User: The target is a CdiI immunity protein domain-containing protein from Pseudomonas: MKKIYEIVDIKNLLFVFDIENTHDMERERLIAEKNVNDPQQLTELFDTLLKPEFYEYTDTEQESLIGTVHHFLMTNDSFDLVFNRMTTYFGQEVADRPYFMGVLLRCLTKYRNEKKDFGQ

The starting binder is a nanobody, numbered sequentially along its chain: DVQLVESGGGLVQPGGSLRLSCAASGFLDQAPTHGWFRQAPGKEREFIGAINSDDGSTYYAISERGRFTISRDNSKNTLYLQMNSLRPEDTAVYYCAATFEELSSGFSASDFKYWGQGTLVTVSS

This is the structural model for those sequences.
Amino acid sequence: MKKIYEIVDIKNLLFVFDIENTHDMERERLIAEKNVNDPQQLTELFDTLLKPEFYEYTDTEQESLIGTVHHFLMTNDSFDLVFNRMTTYFGQEVADRPYFMGVLLRCLTKYRNEKKDFGQ
Amino acid sequence: DVQLVESGGGLVQPGGSLRLSCAASGFLDQAPTHGWFRQAPGKEREFIGAINSDDGSTYYAISERGRFTISRDNSKNTLYLQMNSLRPEDTAVYYCAATFEELSSGFSASDFKYWGQGTLVTVSS
């Protein structure tokens, strides 16, 4: 059931990459080294840094996040409200924001399916 | 700009062959599951088959007749449906579809979130 989708929830999930999320230099270097415009390298970043954060959300919140990404992709959103309000450790600008979100959607869906398989 | 676009439909004689194409653009090339459905006049959409883009596994409707073959060219982000030995009963609008759900069984139209506009295939003498 979709009713209220808040695009800011996507930005909050992506806070792991935000420069205001203070971490050691090794993590910052890892983020900066990957080419976020390459879907394989972006997937590696999500698997390493985003997946643990996503698993700290409740089942309901996880479904809502996936639904939110799906909704704004379906409505052809630009995602400017996500990217214009954050500065990341990424080494490049995100060249195609909806494409970035497609990779995110694939990853979140995979993580949720893996969680169900382990009974978590 | 982000869409699934079918092509290759048209009029074909019984016994003939036709190859349908579906081009995926934008983020849809990241969808792990792509499939074909068809809808004959007055009927519900019918699952034909699907392919998983990661390993190339194909899945066909349980009543598979061996006449249809699904393939995907990942370098072109294009899904194909090869249809052979066509019959008048194959007359329908053919749709390609995609989903970010990784499916291996139980394919229905509700599992697919992204749809093309359809291409008409008419099998008539």

Reply: Every structure and outcome here comes from computational prediction, not from an assay.

User: In the binder's CDR1, F27 rests against the target's L73 and P98. How does F27W rank against the start?

Reply: The candidate is predicted to bind more strongly and becomes the working design. W27 meets the same two residues, so its larger ring probably covers this hydrophobic patch more fully.

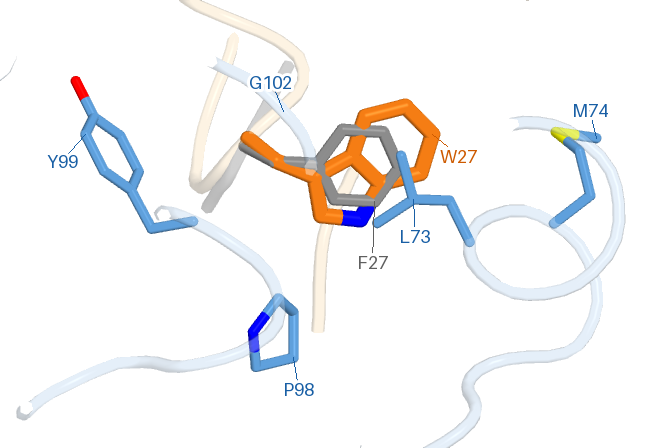
F27W is shown near L73, M74, P98, Y99 and G102, with the old side chain gray, the new one orange and target residues blue. Only one of the repeated predictions is pictured each time, with dashes for its possible hydrogen bonds; the discussion ignores those that don't recur across predictions.

User: P32 in CDR1 only grazes the target's R106. Give me a call on P32D: keep, cut or indifferent?

Reply: Cut; predicted binding worsens sharply, and no reliable bound arrangement emerges. An acid near arginine sounds attractive, but the rigid proline may be needed to shape the loop.

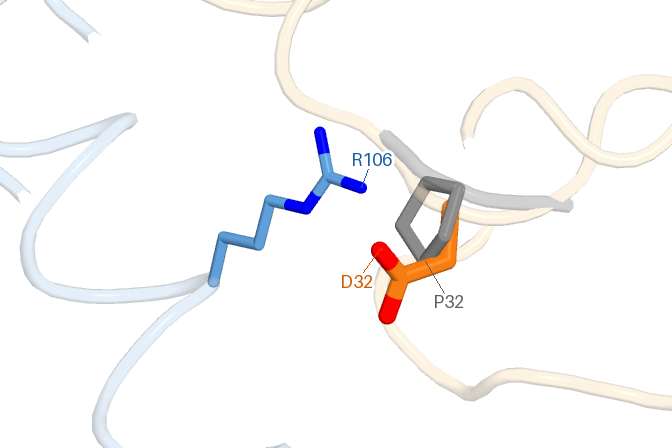
P32D is shown beside the target's R106.

User: Y114 in CDR3 hydrogen-bonds to the target's H70 and leans on M74. Would Y114F tighten or loosen the grip?

Reply: Neither, by the prediction, so Y114 stays. F114 lies against both residues without the hydrogen bond, suggesting that the hydroxyl adds little.

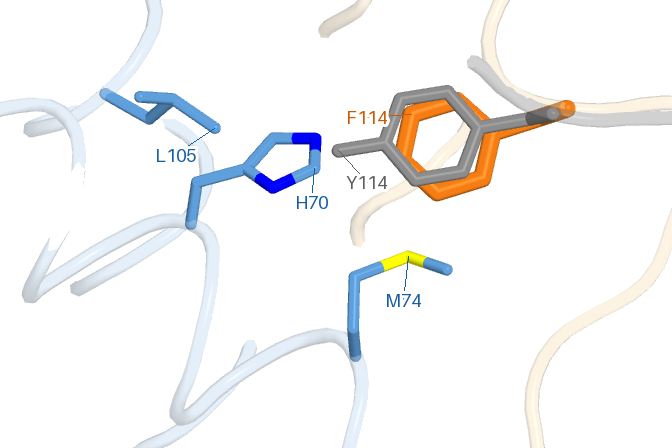
Y114F is shown with the target's H70, M74 and L105.

User: How does Y114W, a larger ring at that same H70 and M74 contact, rank against the working design?

Reply: They look equivalent in the model, and tyrosine remains. W114 also touches both residues, so any of these three aromatic rings seems to serve.

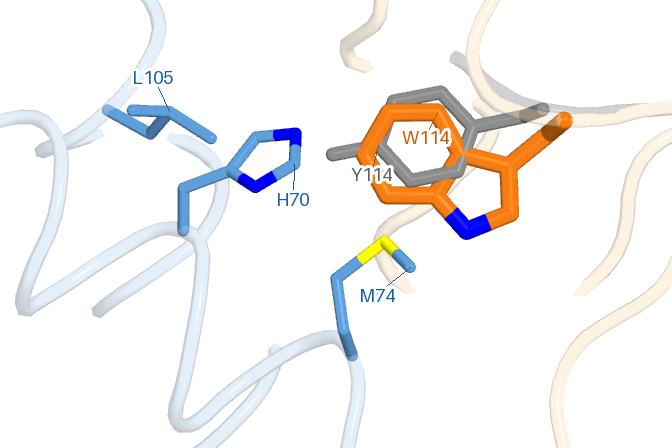
Y114W is shown with the target's H70, M74 and L105.

User: E101 in CDR3 just brushes the target's T109. Is E101T one to keep or cut?

Reply: Indifferent; predicted binding is flat, and E101 stays. Threonine makes equally little contact with T109, which may be why losing the charge hardly matters.

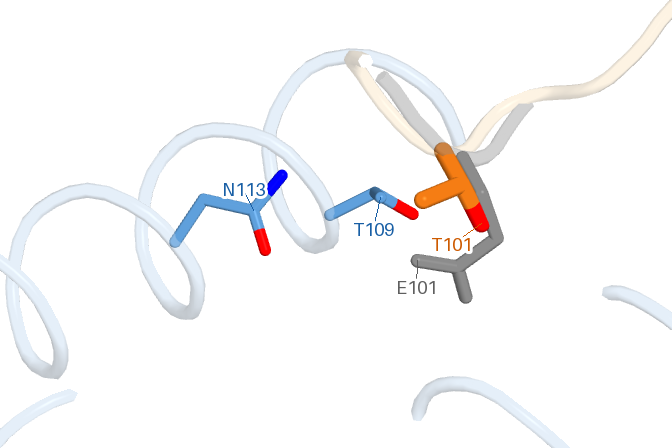
E101T appears near the target's T109 and N113.

User: D29 in CDR1 sits against the target's Y99 and hydrogen-bonds to it. Would D29G tighten or loosen the hold?

Reply: It is expected to loosen it, so D29 stays. Glycine has no lasting target contact. The binder's P32, F100 and E101 gain contacts with the target's R106, T109 and N113, respectively, but these apparently cannot make up for the loss at Y99.

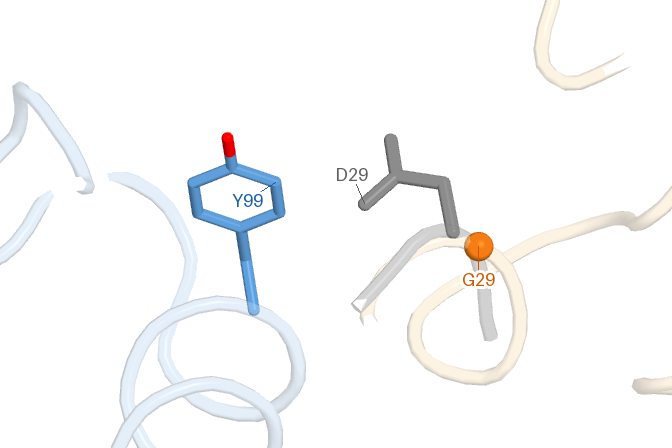
D29G is shown beside the target's Y99.

User: G26 in CDR1 scarcely reaches the target's Y99. Which binds more strongly, G26R or the working design?

Reply: Neither is predicted to lead, so G26 remains. R26 forms a salt bridge with the target's D96 and lies against Y99, while the binder's Q3, W27 and P32 gain contacts. However, its D29 loses hold of Y99, and its Q30 loses a hydrogen bond there. The gains and losses plausibly cancel.

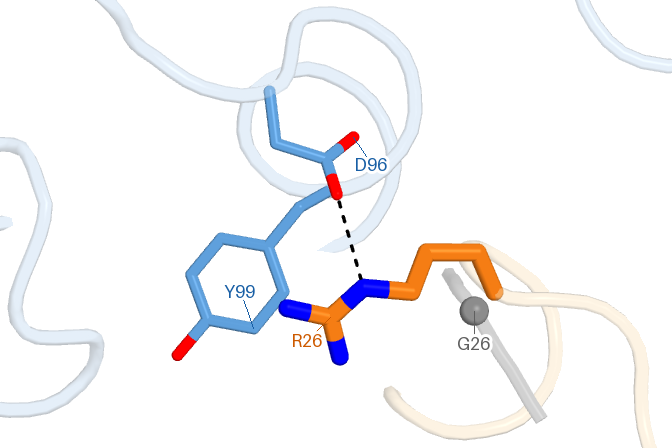
G26R appears with the target's D96 and Y99.

User: D54 in CDR2 forms a salt bridge with the target's R106. What is the call on D54E?

Reply: Indifferent; computed binding is about level, and D54 stays. Glutamate makes the same bridge, so the pairing seems to tolerate either length of acid.

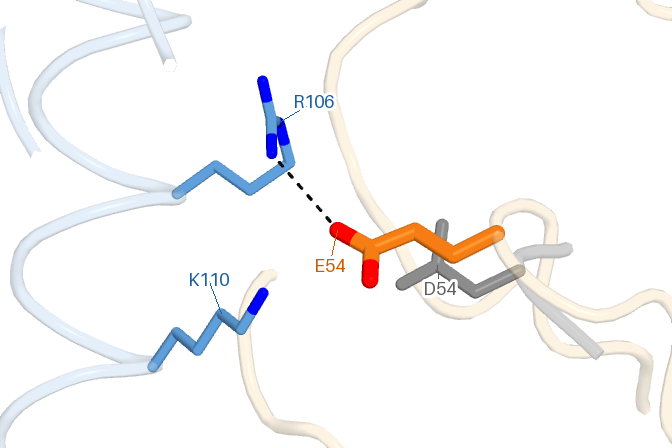
D54E is shown near the target's R106 and K110.

User: In CDR3, F100 presses against the target's L105 and R106, while Y114 meets H70 and M74. Would F100D with Y114W tighten or loosen the grip?

Reply: Loosen it greatly, the prediction says, so neither is adopted. The binder can no longer be placed with confidence. Since Y114W alone is neutral, F100D is the likely cause, putting a charge where a ring covers nonpolar surface.

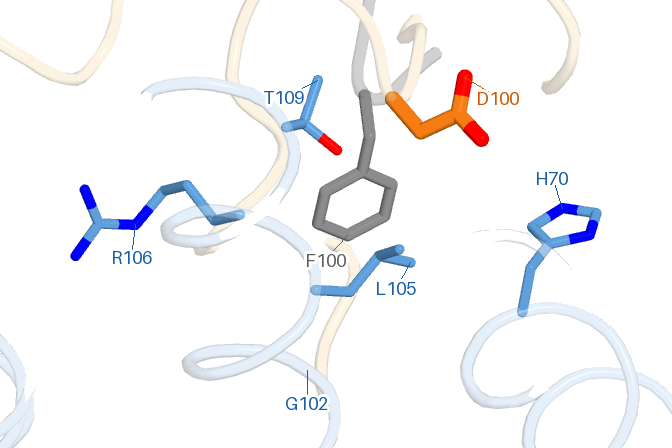
F100D is shown among the target's H70, G102, L105, R106 and T109.

User: K113 in CDR3 has only a glancing contact with the target's H70. Rank K113D against the working design.

Reply: The candidate appears stronger in the model, and K113D joins W27 in the working design. D113 also only skims H70, so the contacts don't explain the gain. A negative charge may simply suit the histidine's surroundings better.

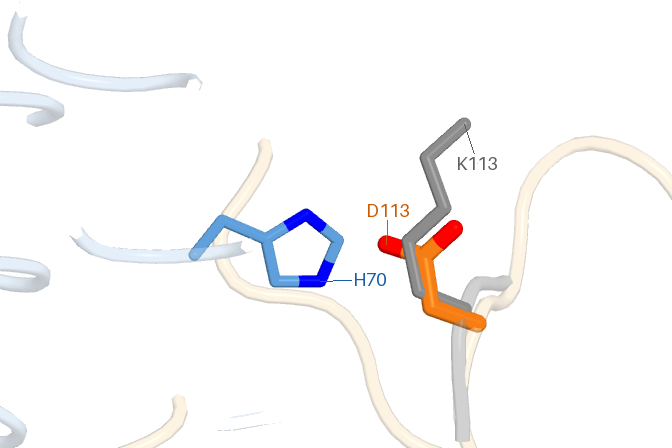
K113D is shown beside the target's H70.

User: The binder's D29 hydrogen-bonds to the target's Y99, and its D113 skims H70. Keep or cut D29S with D113P?

Reply: Cut; predicted binding worsens. S29 hardly reaches Y99 and P113 has no stable contact, although W27 picks up the target's M74. The lost Y99 bond echoes D29G, but proline could also disturb CDR3, and the two effects can't be separated.

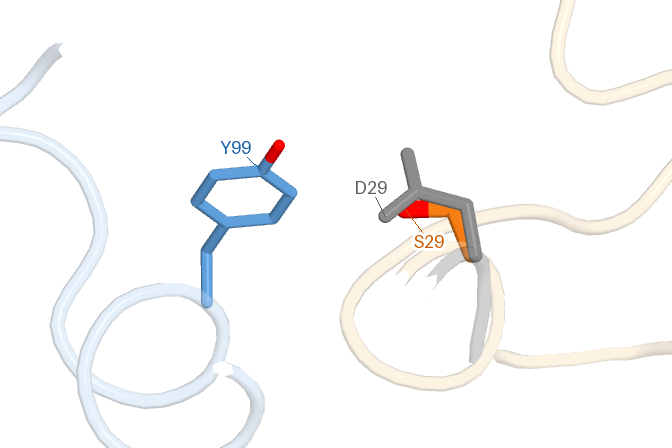
D29S appears next to the target's Y99.

User: The binder's F100 lies on the target's L105 and R106, and its E101 brushes T109. What would F100Y with E101D do to the grip?

Reply: The modelled grip loosens, so the pair is dropped. Y100 keeps both partners, while D101 makes no consistent contact. The added hydroxyl or the shorter acid could be responsible; the contacts don't settle it.

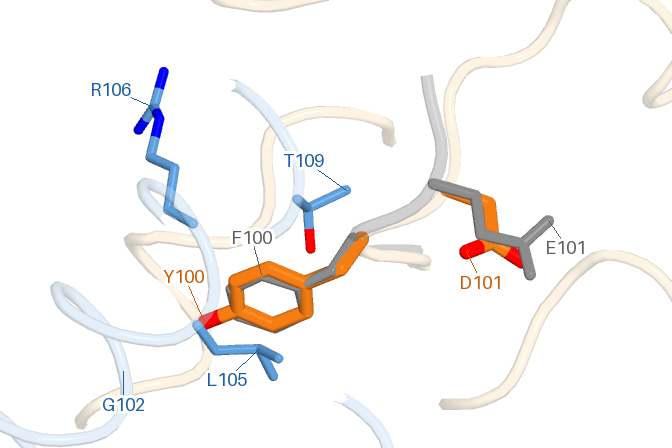
F100Y and E101D are shown with the target's G102, L105, R106 and T109.

User: In CDR3, E102 touches the target's N113, and Y114 meets H70 and M74. How does E102I with Y114F rank?

Reply: It is predicted to bind more strongly, and both replacements enter the working design. I102 nestles against the target's T109, K110 and N113, while F114 keeps M74 and gives up the H70 bond. Y114F alone is neutral in the earlier candidate, so isoleucine probably supplies the gain by covering the nonpolar parts of those three side chains.

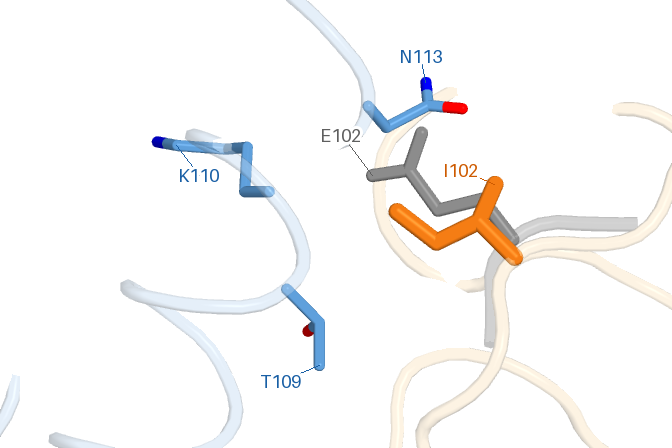
E102I is shown with the target's T109, K110 and N113.

User: The binder's F100 still rests on the target's L105 and R106. Keep, cut or indifferent for F100I?

Reply: Cut; predicted binding falls steeply. I100 touches H70 and L105 but leaves R106. The binder's W27 gains the target's G102, yet two hydrogen bonds present in the working design disappear: binder S53 to R106, and binder D113 to H70. Hydrophobicity alone seems insufficient, and the flat ring may help seat the neighboring loops.

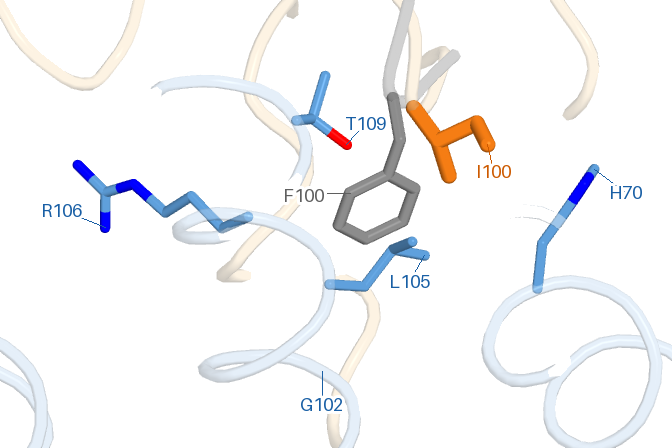
F100I appears among the target's H70, G102, L105, R106 and T109.

User: With the binder's F100 on L105 and R106, and its I102 on T109, K110 and N113, would F100W plus I102D tighten or loosen the hold?

Reply: Loosen it a great deal, as modelled, so both are set aside. W100 adds the target's H70 and G102 to its contacts, while D102 has only a hydrogen bond to N113. Lost isoleucine packing, crowding by tryptophan or both could account for it.

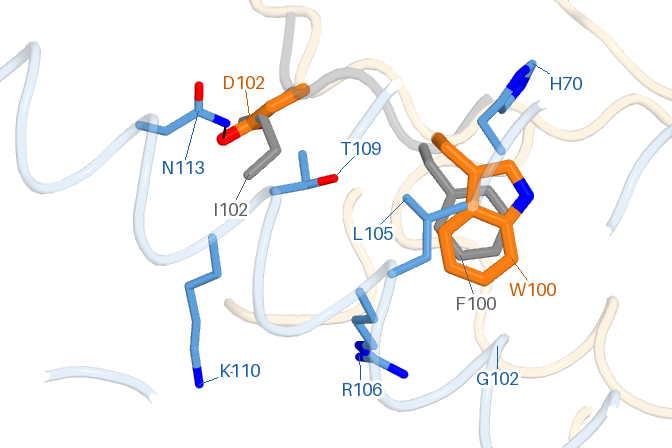
F100W and I102D are shown with the target's H70, G102, L105, R106, T109, K110 and N113.

User: The binder's W27 now covers the target's L73, P98 and Y99, and its F100 covers L105 and R106. Rank W27F with F100I against the working design.

Reply: The working design is predicted to bind far more strongly and stays. The candidate yields no trustworthy pose from which to read contacts. F100I is very costly alone, and returning to the smaller ring at 27 probably adds to the damage.

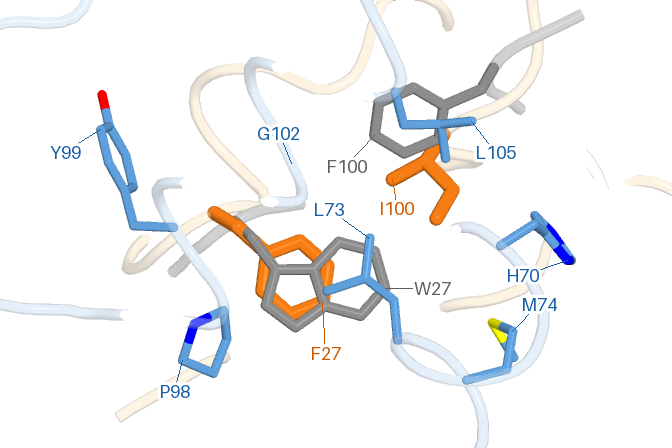
W27F and F100I are shown with the target's H70, L73, M74, P98, Y99, G102 and L105.

User: Which design is best overall?

Reply: The one carrying F27W, E102I, K113D and Y114F. It is predicted to bind far better than the start, with moderate confidence in its interface: DVQLVESGGGLVQPGGSLRLSCAASGWLDQAPTHGWFRQAPGKEREFIGAINSDDGSTYYAISERGRFTISRDNSKNTLYLQMNSLRPEDTAVYYCAATFEILSSGFSASDFDFWGQGTLVTVSS

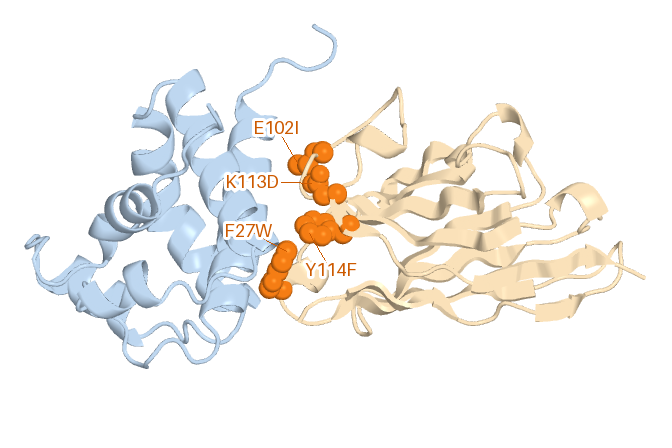
The whole final complex is shown with the target pale blue, the binder pale orange and side chains that differ from the start as orange spheres.

User: What does this target want from a binder?

Reply: The predictions favor three hydrophobic side chains against its helices: tryptophan at binder position 27 over L73, P98 and Y99, phenylalanine at 100 against L105 and R106, and isoleucine at 102 against T109, K110 and N113.

Around these, they favor polar partners. The binder's D29 and Q30 hydrogen-bond to the target's Y99, its S53 and an acid at 54 engage R106, and aspartate is preferred to lysine at 113, near H70. Binder position 114 accepts any of the three aromatic rings tried against M74.

The predictions argue against aspartate in place of P32, glycine at 29, and isoleucine or aspartate at 100. Tyrosine and tryptophan at 100 appear only in losing pairs, so they call for caution without being ruled out individually.